# Designing a helical minibinder against an Actinomadura subtilisin inhibitor domain

The target was a subtilisin inhibitor domain-containing protein from Actinomadura, and the binder was a helical protein of 66 residues.

Target sequence: MRKSPFGVAFLVALAAASPAHAVTPAGKLGITLYNLREGSTLRWSLTCSPDGGTHPAAGDACTRLRKIKGDLDELRYKNPDCPQDFDPREVDIRGTWNGRSVQLKERYPNEPCLRAATAPIVPTG

Starting binder: QRNDWWYSELIEEIIQRVYNRWKERYEAGEEFSDEDIDFLERMAEDGGPLSEQFRELLERARRRRQ

The target site combined a strand surface (Y34, G39, T41, R43, E90, K105, R107) with loops carrying L36, R37, E38, F86 and P88. Every structure and outcome here was computed, and none rests on a binding measurement. Each design was built from, and compared with, the best so far, called the reference. All substitutions were in the binder.

## The loops and the strand edge

The first design combined I14→M and E35→K. In helix 2, I14 had packed against target R37, F86 and P88, while E35 in helix 3 had grazed target T41. Predicted affinity was far lower, and the complex could not be modelled reliably. Either the longer side chain or the charge reversal could have been responsible.

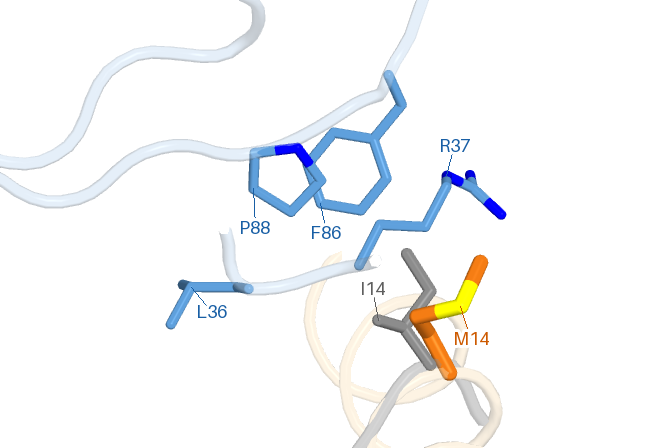
I14→M overlaid on the reference near target R37, F86 and P88, with the old side chain gray, the new one orange and target residues blue. These views use one predicted model apiece and draw its polar contacts as dashes; the text counts only contacts that most of the models share.

Next came I14→V, R17→Q and D38→R. Besides the loop contacts of I14, these involved R17, close to the like-charged target R37, and D38, which had packed on target T41 and formed a salt bridge with target R43. Predicted binding was greatly reduced, with no dependable pose. An arginine facing target R43 may have added repulsion.

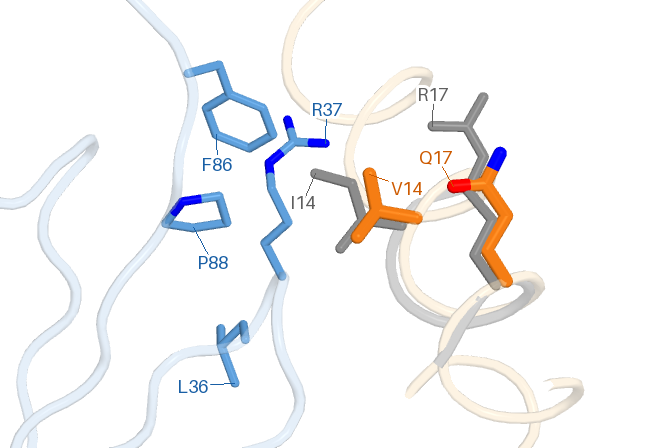
I14→V and R17→Q overlaid on the reference beside target R37, F86 and P88.

I15→F, D38→N and E45→W altered a faint contact with target L36 and the salt bridges to target R43 and K105, respectively. The trio was predicted to be very damaging, leaving the binder's placement uncertain. Losing two ion pairs while adding two bulky rings was a plausible cause.

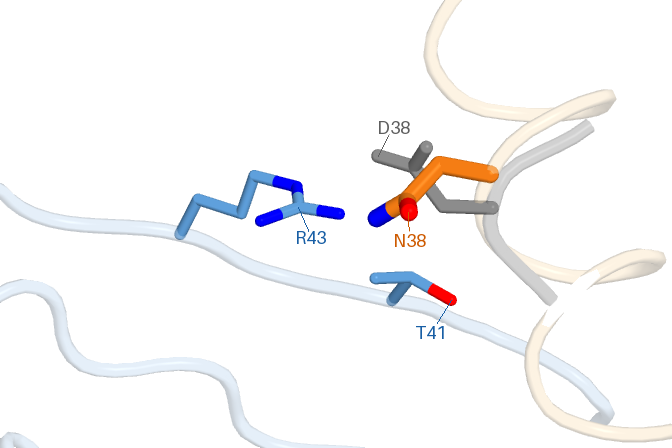
D38→N overlaid on the reference near target T41 and R43.

R2→M changed a helix 1 residue without lasting target contact, and the accompanying D38→A removed the partner of target R43. Predicted binding was improved, and this became the reference. M2 stayed off the target, A38 only brushed target Y34, T41 and R43, and binder I11 lost target F86. These contacts did not explain the gain, but the salt bridge was evidently dispensable.

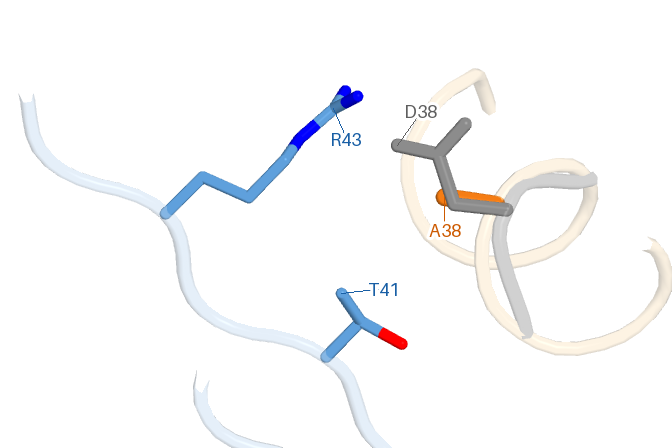
D38→A beside target T41 and R43.

I11→V, R21→M and E35→T followed. I11 had rested on target P88, R21 had hydrogen-bonded to the backbone of target R37 and E38, and E35 had skimmed target T41 and R43. The set was predicted to impair binding severely and gave no reliable complex. Methionine cannot supply arginine's side-chain hydrogen bonds, which may have mattered.

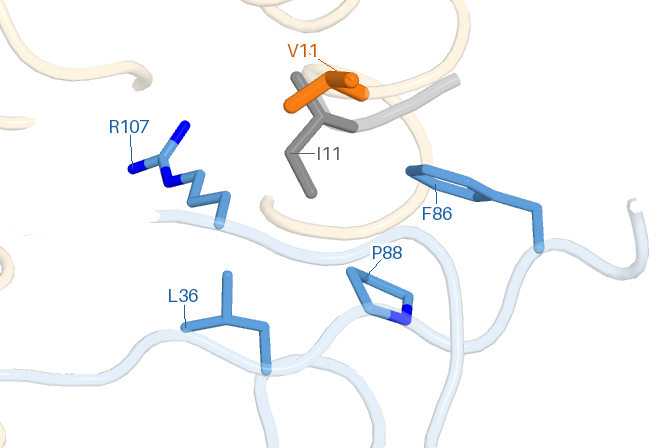
I11→V among target L36, F86, P88 and R107.

## The strand face around target Y34 and E90

R42→E was paired with M43→I. Binder R42 had packed on target Y34 and E90, forming a salt bridge with the latter despite nearby target K105 and R107; M43 had scarcely reached target L36. Predicted affinity was much lower, and no convincing pose emerged. Glutamate might have repelled target E90.

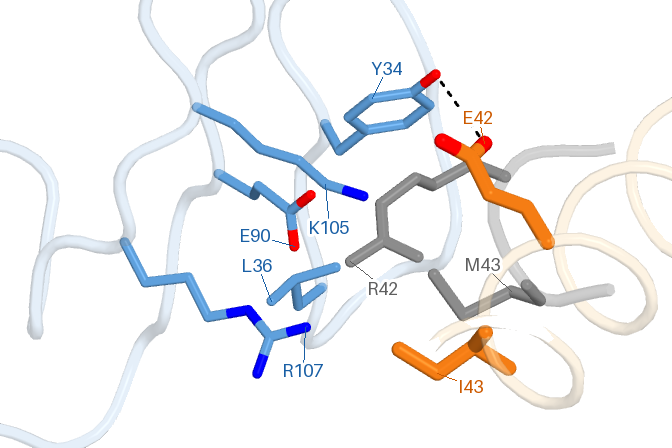
R42→E and M43→I near target Y34, L36 and E90.

Another design took I14→L at the target loops, R42→Y opposite target E90 and E45→K at the partner of target K105. Predicted binding was sharply reduced, with the placement unresolved. Neither ion pair could have survived, and K45 may have repelled target K105.

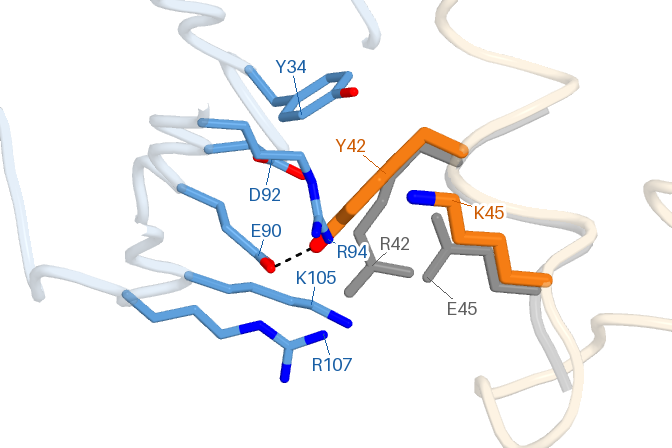
R42→Y and E45→K near target Y34, E90 and K105.

F39→L, where the ring had lain against target Y34 and G39, was tried with R42→I at the salt bridge to target E90. Predicted affinity was far lower. L39 kept its neighbours and added target S40, while I42 packed on target Y34, L36 and E90 with no ion pair. Binder I11 and I14 lost target P88, R21 lost its bond to target E38, and E45 approached the like-charged target E90. The new hydrophobic contacts apparently could not offset these changes.

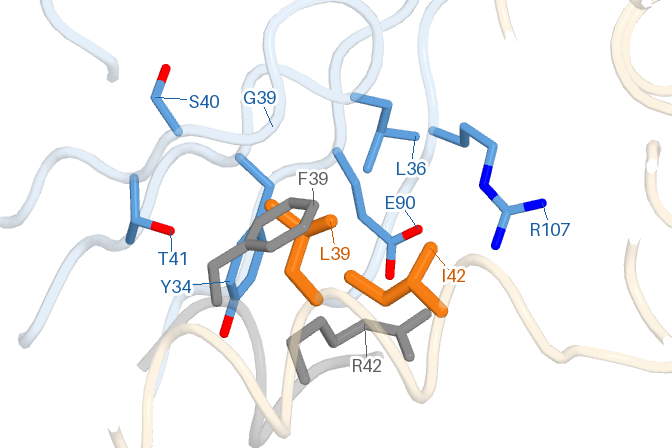
F39→L and R42→I against target Y34, L36, G39 and E90.

R42→I appeared again with E45→Q, neutralising the partners of target E90 and K105. This was predicted to be highly damaging, and the model found no trustworthy pose. The loss of both salt bridges was a likely reason.

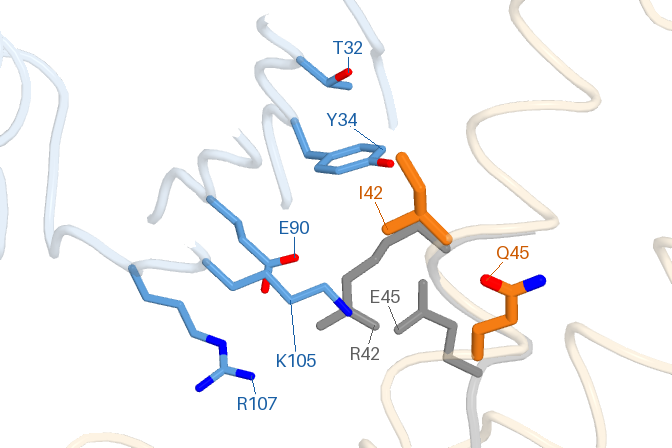
R42→I and E45→Q overlaid on the reference near target Y34, E90 and K105.

F39→L and R42→E then changed two residues that had both touched target Y34, along with target G39 and E90, respectively. Predicted binding was again greatly reduced, without a reliable complex. The repeated losses suggested a need for arginine at 42, although it was never changed alone.

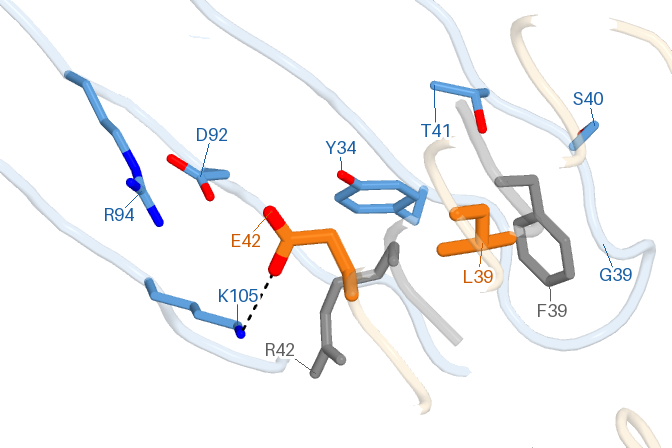
F39→L and R42→E near target Y34, G39 and K105.

## Around target G39, T41 and R43

I14→T, W22→Y and E52→A were made together. I14 had touched target R37, F86 and P88, W22 had covered target G39, and E52 in helix 4 had made no persistent contact. The combination was predicted to be advantageous and became the reference. T14 retained only target R37, and A52 remained off the interface. Y22 still covered target G39 and now hydrogen-bonded to its backbone. Binder I11 regained target F86, and F39 added target L36 and S40. The new bond and closer seating may have helped, though no substitution was isolated.

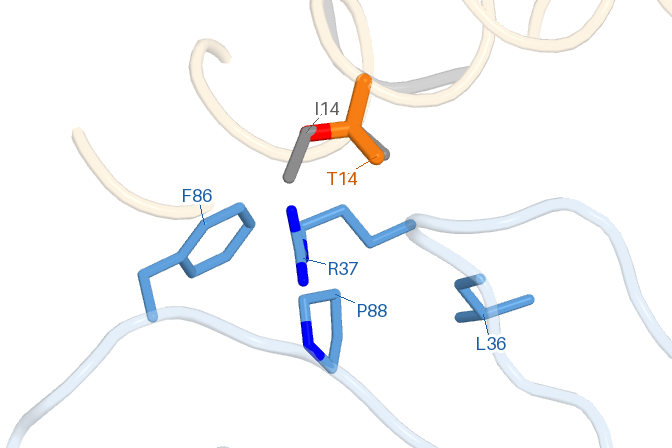
I14→T beside target L36, R37, F86 and P88.

A38→L and F39→I came next. A38 had packed on target T41; F39 had spanned target Y34, L36, G39 and S40, with a backbone hydrogen bond to target T41. The pair was predicted to impair binding heavily, and its pose was uncertain. Leucine may have been too large, or isoleucine a poor replacement for the flat ring.

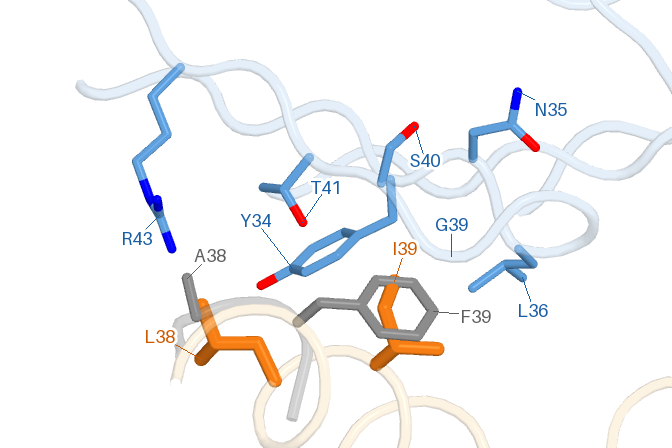
A38→L and F39→I near target Y34, G39, T41 and R43.

D36→E, at a position without stable target contact, accompanied A38→V over target T41. Predicted affinity was higher, making this the reference. E36 stayed clear of the target, whereas V38 packed on target Y34, T41 and R43, and binder E35 gained a salt bridge to target R43. Valine probably filled the space better than alanine, though D36→E may have contributed indirectly.

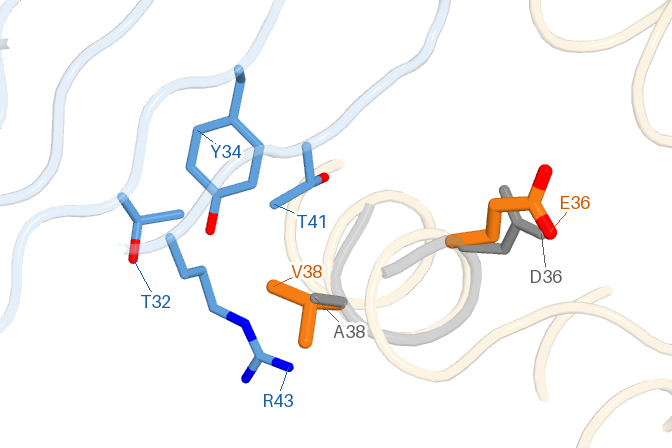
A38→V and D36→E with target Y34, T41 and R43.

## The outer contacts and the charged patch

W6→D, Y22→Q and E35→Q affected three separate spots. W6 had packed on target R107, Y22 had covered and hydrogen-bonded to target G39, and E35 had held target T41 and R43. Predicted binding was reduced. D6 made no lasting contact, Q22 merely brushed target E38 and G39, and Q35 kept its packing and backbone bond to target T41 but lost the salt bridge. Binder V18 and V38 also lost packing, so the cost was probably shared.

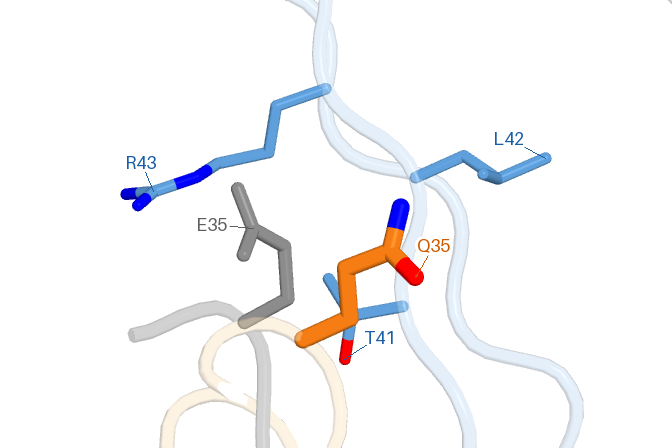
E35→Q beside target T41 and R43.

Y22→Q was also combined with E45→R, changing the residues that had engaged target G39 and K105. Predicted affinity was much lower, with no dependable placement. Removing the ring while setting a positive charge opposite a lysine could have weakened both spots.

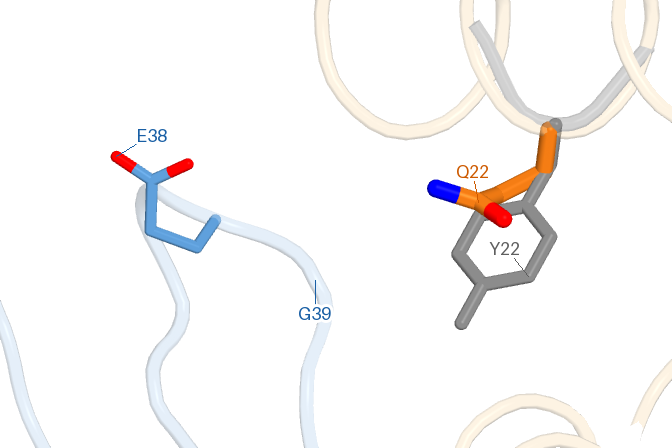
Y22→Q overlaid on the reference near target E38 and G39.

In Q1→N, L10→D and R42→K, Q1 had lacked regular target contact, L10 had packed on target F86, and R42 had engaged target Y34 and E90. The set was predicted to be severely damaging and yielded no reliable pose. Aspartate would suit a phenyl ring poorly, so the result did not settle whether lysine could replace arginine.

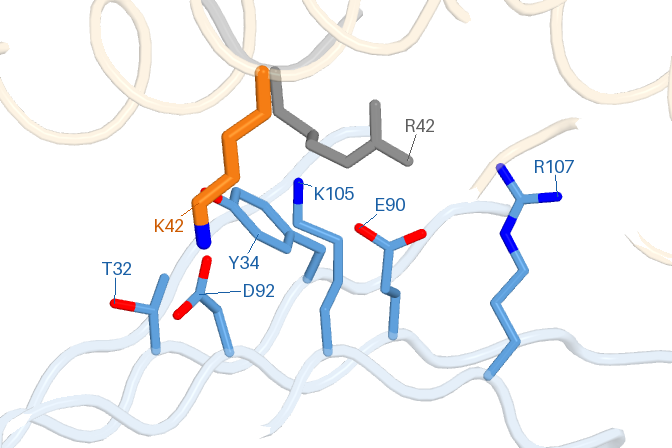
R42→K overlaid on the reference near target Y34, E90, K105 and R107.

## The whole interface

The best design carried R2→M, I14→T, W22→Y, D36→E, D38→V and E52→A. Its complex was modelled with confidence, and its predicted binding was greatly improved over the start.

Final binder: QMNDWWYSELIEETIQRVYNRYKERYEAGEEFSDEEIVFLERMAEDGGPLSAQFRELLERARRRRQ

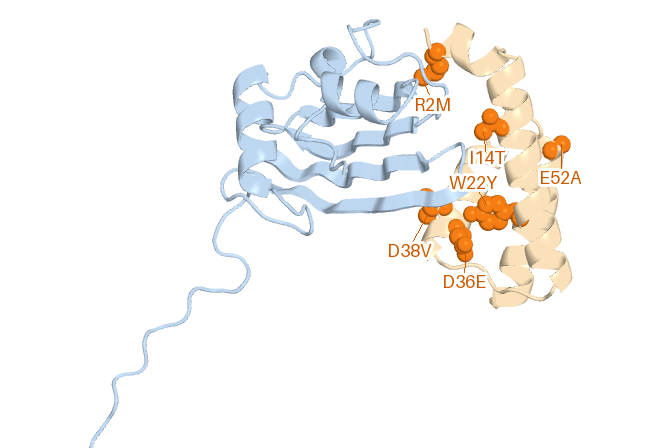
The final complex, with the target pale blue, the binder pale orange and side chains differing from the start as orange spheres.

Because substitutions always came in groups, the preferences remained inferences. The predictions favored hydrophobic cover for target F86, P88 and R107, supplied by binder W5, W6, L10 and I11, with threonine tolerated at 14. For the exposed backbone of target R37 to G39, they favored hydrogen bonds from R21 and Y22, with the rings of Y22 and F39 packed alongside. Position 38 did best with a compact hydrophobic valine over target Y34, T41 and R43. Binder E35, R42 and E45 matched the charges of target R43, E90 and K105. The predictions argued against reversing or removing those charges, shrinking the aromatics at 6 and 39, or placing large side chains at 38.